Mutating a nanobody against a Sphingomonadales toxin

The target is a toxin from Sphingomonadales, possibly a single domain of it: MELLPGAIADLDSIYAYSVEQWGVEQAEVYLRALNARMQGLRRFPALGTAQDALHPGLRRIGEGSHSIYYLVRENTVLVVRVLHDRMDTKRARFTLQQPGLAYRAEI

The starting nanobody, numbered sequentially along its chain, is: QLQLVESGGGLVQAGGSMRLSCAASGSILRDAMGWHRQAPGKQRELVAAIILVFTSYDDSVKGRFTISRDNTKNTVYLQMNSLKVEDTAVYYCARLNKLNNYEALYWGQGTQVTVSS

A model of the two together, with the target as the first chain:
């Protein structure tokens, strides 16, 4: 499982907001819940719903107040964006440029 | 700009363990942090990175190395287990560009790790 730059930026913004509202401990609890949902996609990549209208092959799964937007590749799940459920996704950008050392979640 | 000071390096036998520490001069709460290493005659390579609750590892160290941090101490750690002679290098703590391929923005002076057979 890999996080694309857009997803990293989204998660950083979610963290900053959550720290401001609830403090560091609760922000980490929430981000760990998002990570656990993303890790579940490694075993069950088809669990989310198809979002081909936004981008070919894109899928979506919810956790808390956010939706995780991802793509399935041969041997990995690419997390493209993590957007608030109330965001207007018609204007969201789904950039697929992958960093050289992609994020790999490990327990 | 944060000051980064690595410590905990030294000599260890193959199969052994070692923990590196990186003390930062200020908050690293939202920073992408990582460990690079440079063996003699080789290019510096990123071996582990951490941002928020998320970690990443080079395939050569996965399952053997663990990156972690303590935000109250502004410190990043690298726990190295099952060490091999090929892990011999100078290890650098670095602040990384979280949005640009984890490019190192700057790093500390480094700490030597030597693994003997």
């Amino acid at each position: 499982m890999e996080l694309l730059p857009g997803a990293i930026a989204d998660l950083d913004s979610i963290y900053a907001y959550s720290v401001e509202q609830w403090g560091v401990e609760q922000a980490e609890v929430y981000l760990r819940a998002l990570n656990a949902r993303m890790q579940g996609l490694r075993r069950f990549p088809a669990l989310g719903t198809a979002q081909d209208a936004l981008h070919p092959g894109l899928r979506r799964i919810g956790e808390g107040s956010h939706s995780i937007y991802y793509l399935v590749r041969e041997n990995t799940v690419l997390v493209v964006r993590v957007l608030h459920d109330r965001m207007d996704t018609k204007r969201a950008r789904f950039t697929l440029q992958q960093p050289g050392l992609a994020y790999r979640a490990e327990i | 700009q944060l000051q980064l000071v690595e410590s905990g390096g030294g000599l260890v036998q193959a199969g052994g363990s070692m923990r590196l520490s990186c003390a930062a001069s200020g908050s690293i709460l939202r920073d992408a942090m990582g460990w690079h290493r440079q063996a003699p005659g080789k290019q510096r390579e990123l071996v582990a990175a951490i941002i928020l609750v998320f970690t990443s590892y080079d395939d050569s160290v996965k399952g053997r190395f663990t990156i972690s941090r303590d935000n109250t101490k502004n410190t990043v750690y690298l726990q190295m287990n099952s060490l091999k002679v090929e892990d011999t290098a100078v290890y650098y703590c670095a602040r990384l560009n979280k949005l640009n391929n984890y490019e190192a923005l700057y790093w500390g002076q480094g700490t030597q790790v030597t693994v003997s057979s």

Every structure and binding outcome here comes from prediction; none has been measured.

1. We begin with V53S, F54Q and D58L in the binder's CDR2, plus N101L in CDR3. This mutant is predicted to impair binding severely. In the starting design, V53 lies against target E28, L31 and R32, and F54 against target L3, L11 and N35. The mutant cannot be placed reliably on the toxin. Turning two hydrophobic contact residues polar is the likely cause, though four mutations arrive together. The starting design remains our reference, the best so far.

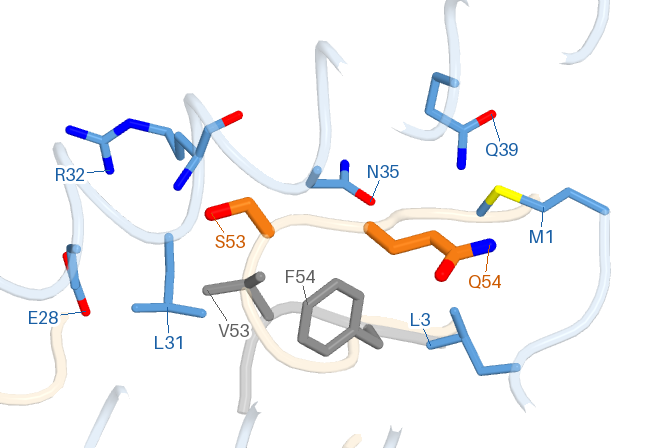
Binder mutations F54Q and V53S near target L3, E28, L31, R32 and N35, with old side chains gray, new ones orange and target residues blue. These views use one predicted model apiece and draw its polar contacts as dashes; the text follows the consensus of the predictions, so the two can differ.

2. Next we combine L29F and R30K in CDR1 with L52F and S56D in CDR2. The set comes out far behind in the prediction. In the reference, binder L29, R30 and L52 all touch target Y15, and R30 forms a salt bridge with target D12. No dependable binding mode remains. Two new rings may crowd Y15, or lysine may replace arginine poorly, but we cannot separate the effects.

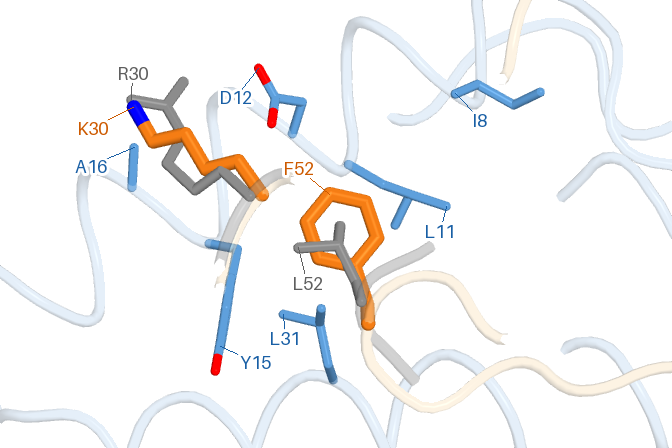
Binder mutations L52F and R30K with target I8, L11, D12, Y15, A16 and L31.

3. Now take S56N alone, in CDR2. It is computed to be favorable and becomes the reference. Neither serine nor asparagine holds a steady contact with the toxin, although binder L52 now also reaches target D12. A small adjustment of the loop is possible, but the mutated side chain offers no direct explanation.

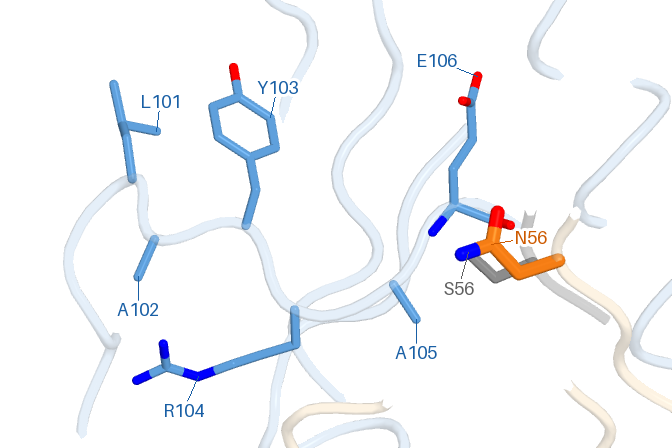
Binder mutation S56N beside the target stretch from L101 to E106.

4. One position earlier in CDR2, T55Q is predicted to diminish binding. Threonine has no lasting contact, while the glutamine's backbone forms a hydrogen bond with the backbone of target E106. Meanwhile binder L52 lets go of target D12, and binder L99 of target P5. The new bond may come at the expense of fit elsewhere, and we keep threonine.

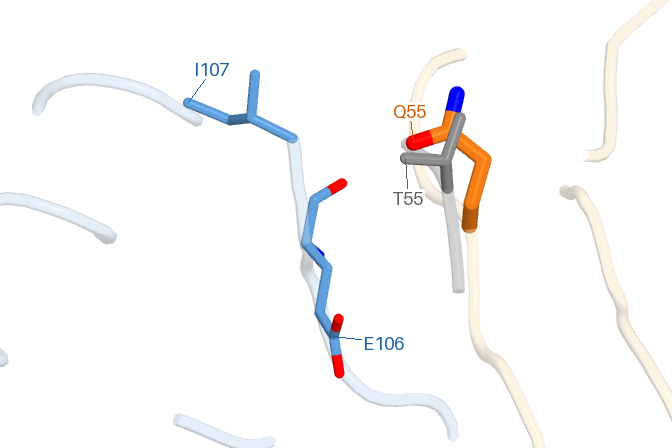
Binder mutation T55Q with target E106 and I107.

5. This mutant carries L52I and the reversion N56S in CDR2, with N100Y and N101F in CDR3. Together they are predicted to improve binding, and all four enter the reference. Binder I52 keeps leucine's contacts with target Y15 and L31 but gives up L11 and D12. Binder Y100 rests on target P5, where asparagine had no steady partner, and binder F54 gains target L31. Positions 56 and 101 make no consistent contact before or after. Added hydrophobic packing is a plausible reason, but no single mutation can take the credit.

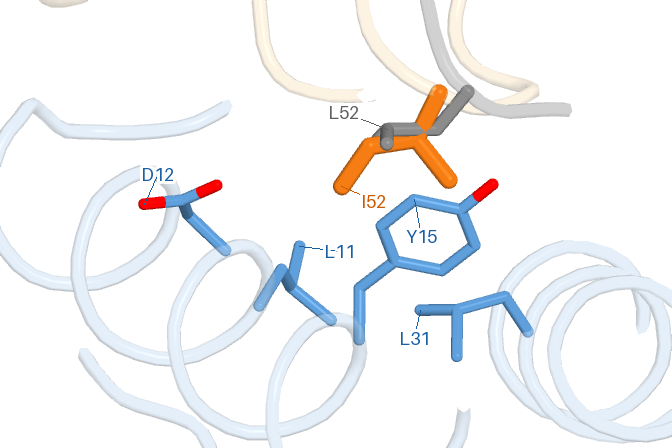
Binder mutation L52I among target L11, D12, Y15 and L31.

6. Consider L29R and R30P in CDR1, together with I51Y and D58L in CDR2. The combination is predicted to be strongly deleterious. Binder R29 loses leucine's contact with target V19, and P30 keeps target Y15 but loses A16 and the salt bridge to D12. Binder Y51 does hydrogen-bond to D12, whereas isoleucine only grazed target I8. Binder L99 also leaves target P5. Presumably the lost charge pair and packing outweigh anything the tyrosine adds.

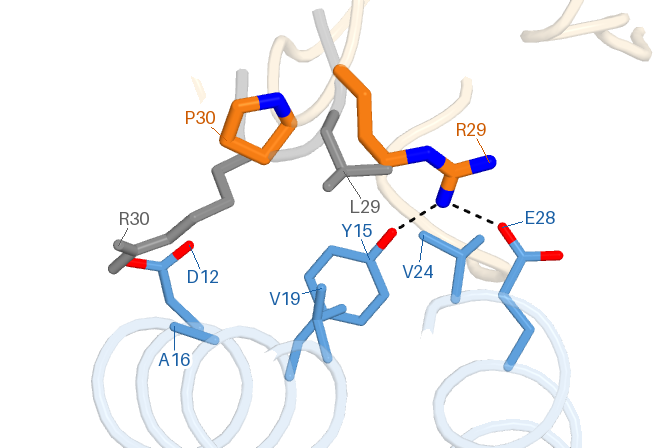
Binder mutations L29R and R30P with target D12, Y15, A16, V19, V24 and E28.

7. A32L, a single mutation in CDR1, is computed to be highly unfavorable. Neither residue makes steady contact with the toxin, yet the nanobody shifts on its target. Binder L29, R30 and L99 lose target V24, A16 and P5, respectively. The likely lesson is that a position outside the contact surface can need a small side chain so that the loops around it sit properly.

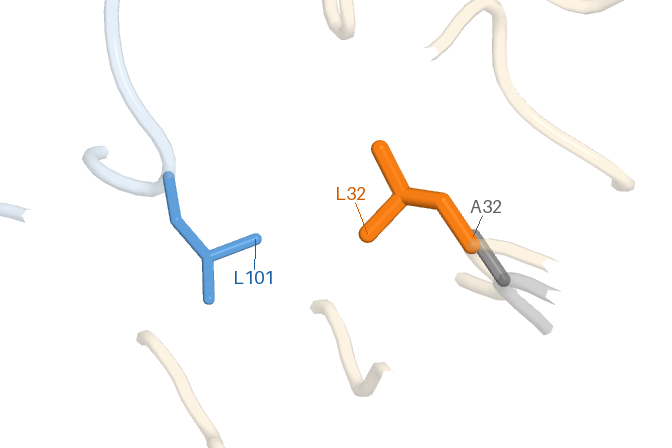
Binder mutation A32L with target L101.

8. At the start of CDR2 we try I51W. It is predicted to boost binding, and we carry it forward. Where isoleucine only brushed target I8, tryptophan packs against I8, L11 and D12. Its broad ring seems to fill space along this helix that the smaller side chain left open. Elsewhere, binder framework residue R69 gains a salt bridge to target E28, while binder F54 loses target L3.

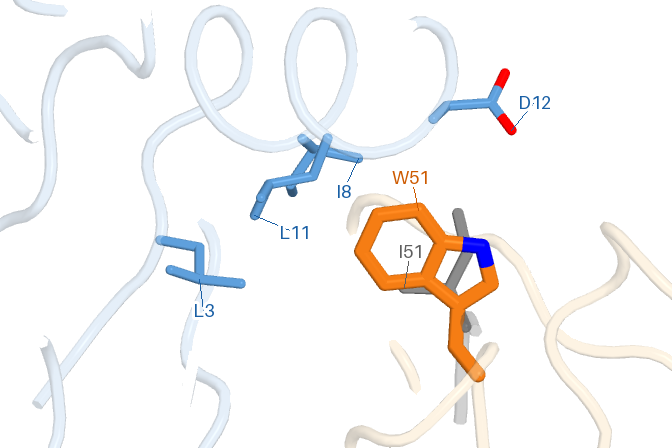
Binder mutation I51W with target L3, I8, L11 and D12.

9. We return to T55Q in CDR2, now on the new reference. This time it is predicted to be neutral, and threonine stays. Both side chains merely skim target E106 and I107, and binder F101 settles against target A105 without evident benefit. The earlier backbone hydrogen bond does not appear, so the same mutation can behave differently as its surroundings change.

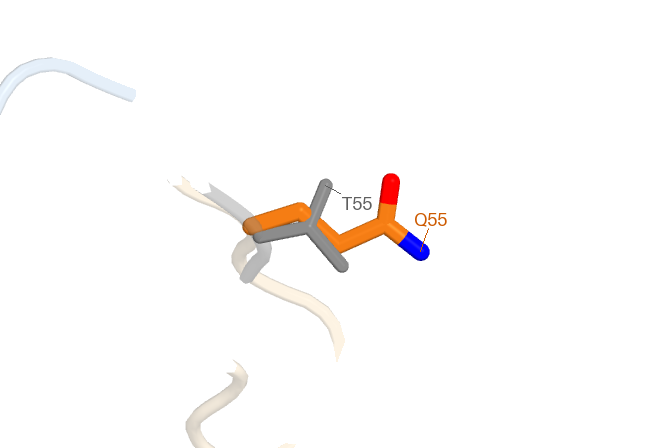
Binder mutation T55Q, with no target residue near enough to draw.

10. In CDR3, N97T comes out level with the reference in the prediction and is not adopted. Neither asparagine nor threonine engages the toxin consistently. Binder L99 loses its contact with target I8 at no apparent cost, which suggests that this contact contributes little.

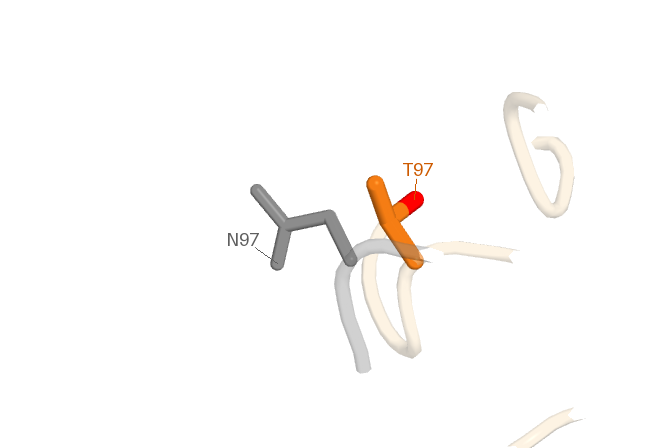
Binder mutation N97T, with no target residue within drawing range.

11. Here all three loops change, through L29M, I52V, F54T and Y100W. The mutant is predicted to diminish binding sharply, and no convincing complex forms. In the reference, binder F54 sits among target L11, L31, N35, M38 and I107, with binder I52 nearby on target Y15 and L31. Shrinking both could leave this largely hydrophobic patch underfilled, although the other two mutations may contribute.

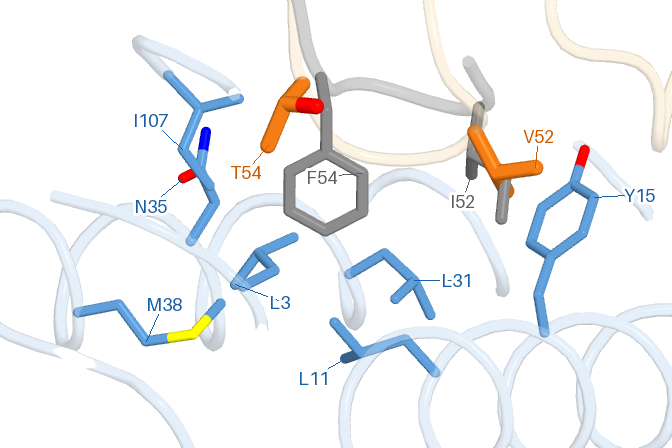
Binder mutations F54T and I52V, overlaid on the reference pose, with target L3, L11, Y15, L31, N35, M38 and I107.

12. Now we place three tyrosines in CDR1 and CDR2, L29Y, R30Y and I52Y, and add F101M in CDR3. The prediction puts this mutant far behind. The tyrosines keep their predecessors' packing partners, and Y52 adds a hydrogen bond to target D12. However, the salt bridge from binder R30 to D12 is gone, as are the links from binder R69 and N71 to target E28. Aromatic packing apparently cannot replace the interactions with these two acidic residues.

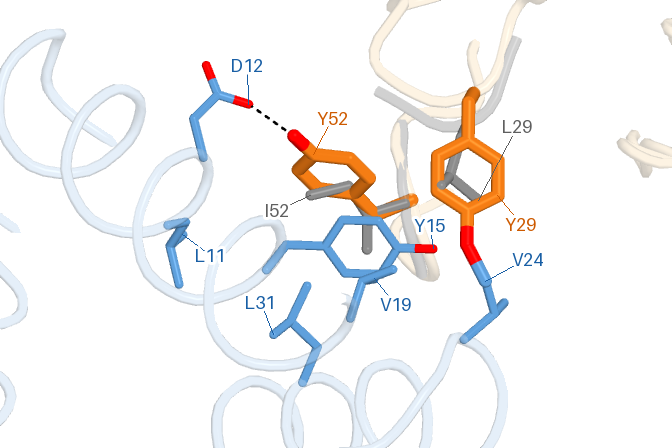
Binder mutations I52Y and L29Y with target L11, D12, Y15, V19, V24 and L31.

13. What about F54S by itself, in CDR2? It is predicted to be severely deleterious. Phenylalanine reaches target L11, L31, N35, M38 and I107, and with serine the nanobody has no well-defined position on the toxin. A small hydroxyl side chain presumably cannot cover that mostly nonpolar surface. This isolates position 54, and suggests that losing the ring could have been enough to account for mutants 1 and 11.

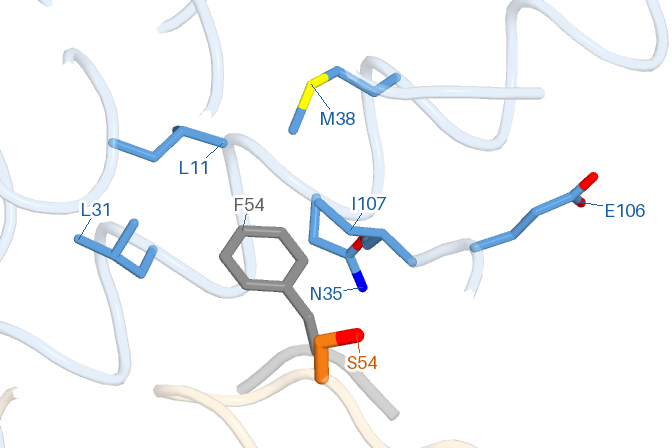
Binder mutation F54S with target L11, L31, N35, M38, E106 and I107.

14. Further along CDR2, Y57K is computed to make no real difference, so the reference stands. Tyrosine has no stable target contact, and lysine comes only fleetingly near target E106. The charges are complementary, but no salt bridge forms, perhaps because a flexible lysine here is equally well served by water.

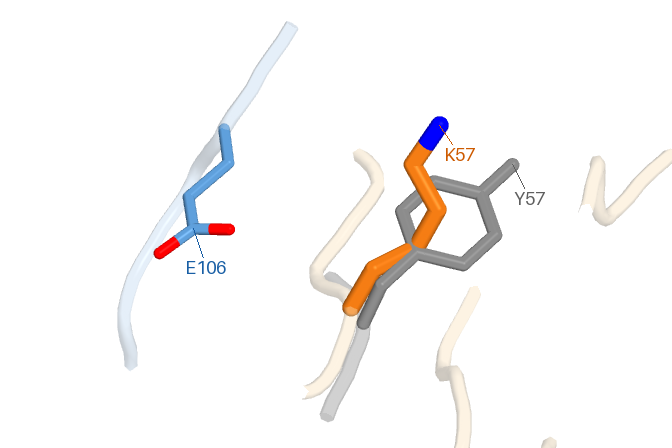
Binder mutation Y57K with target E106.

15. Back in CDR3, F101I is predicted to be neutral. Phenylalanine and isoleucine each make only glancing contact with target A105. This position seems to lie at the rim of the interface, where an aromatic ring has no advantage over a branched side chain. We keep phenylalanine.

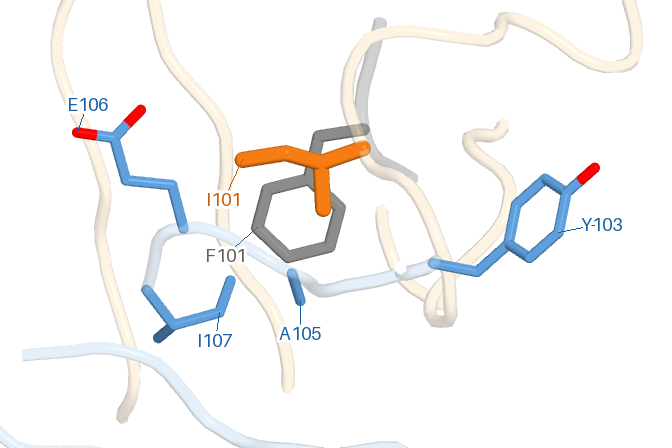
Binder mutation F101I with target Y103, A105, E106 and I107.

16. The CDR2 mutation I52P is predicted to impair binding greatly. Isoleucine lies against target Y15 and L31, whereas the proline mutant yields no trustworthy bound arrangement. Proline offers less reach, removes a backbone NH and restricts the chain. It may therefore disturb the neighboring binder residues W51, V53 and F54 as well as its own contacts.

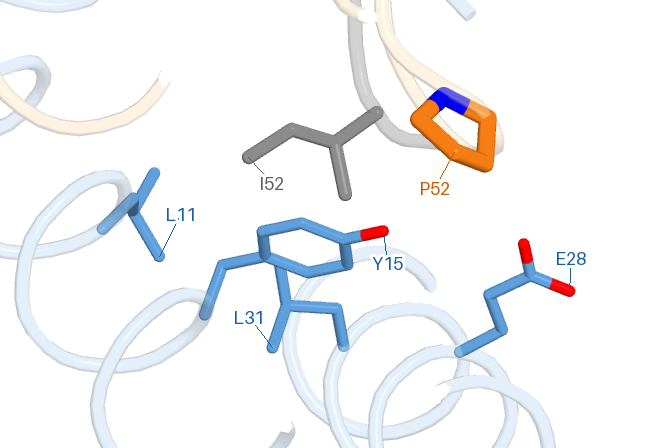
Binder mutation I52P with target L11, Y15, E28 and L31.

17. We next pair W51I and I52P in CDR2 with L99D and Y100N in CDR3. This set is computed to be very unfavorable, with no reliable placement on the toxin. It removes the tryptophan that covers target I8, L11 and D12, and puts a charge where binder L99 meets target P5 and I8. Since I52P alone has a similar effect, we learn little about the other three.

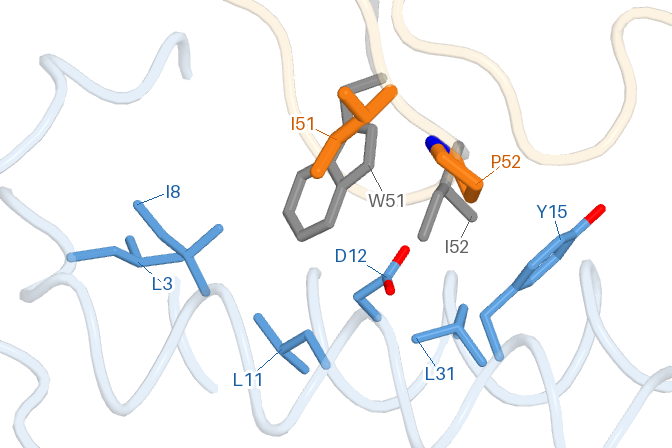
Binder mutations W51I and I52P with target L3, I8, L11, D12, Y15 and L31.

18. L99S, in CDR3, comes out about even in the prediction, and leucine is retained. Its packing against target P5 and I8 gives way to a hydrogen bond between the serine's backbone and that of target R104. Either the bond compensates or the packing matters little, as mutant 10 suggests for the I8 contact.

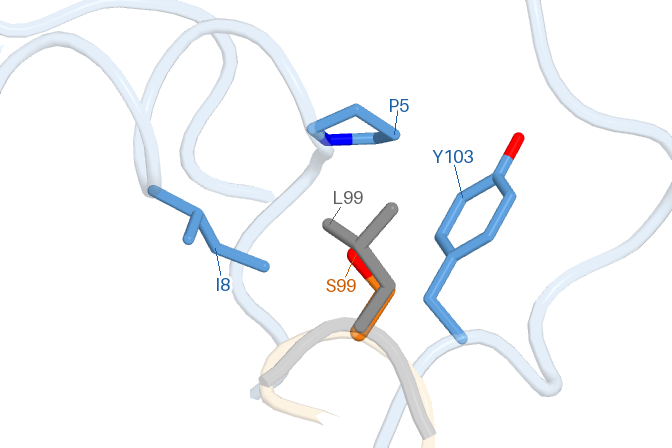
Binder mutation L99S with target P5, I8 and Y103.

The best design overall is mutant 8, which comes out far ahead of the start in the prediction. It carries I51W, L52I, N100Y and N101F, with position 56 back at serine.

Its sequence is: QLQLVESGGGLVQAGGSMRLSCAASGSILRDAMGWHRQAPGKQRELVAAIWIVFTSYDDSVKGRFTISRDNTKNTVYLQMNSLKVEDTAVYYCARLNKLYFYEALYWGQGTQVTVSS

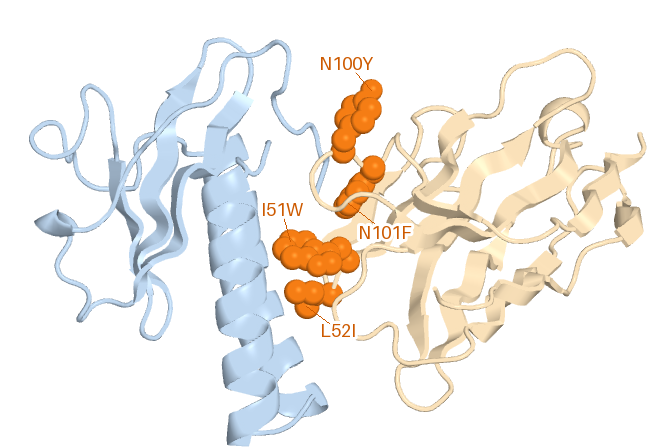
The whole final complex, with the target pale blue, the binder pale orange and the side chains that differ from the start as orange spheres.

So what does this toxin want from a binder? The predictions favor a hydrophobic CDR2 laid against its helices. That means a large aromatic at binder position 51 for target I8, L11 and D12, an aliphatic residue such as isoleucine at 52 for target Y15 and L31, and valine at 53 beside target E28, L31 and R32. Phenylalanine at 54 covers target L11, L31, N35, M38 and I107. Single mutations support W51 and F54 directly, while V53 is never tested alone.

Around that core, the predictions favor partners for the target's acidic residues: binder R30 and K98 for D12, and framework R69 and N71 for E28. Binder K62 also pairs with target E106, and L29 supplies nonpolar packing on target Y15, V19 and V24. These roles are inferred from modelled contacts and combined mutations, so they are less certain. Binder positions 57, 97, 99 and 101 each tolerate a substitution without predicted gain.

The changes to avoid, on this computed evidence, are a small or polar residue at binder position 54, proline at 52, added bulk at 32, and combinations that give up the salt bridges to target D12 and E28.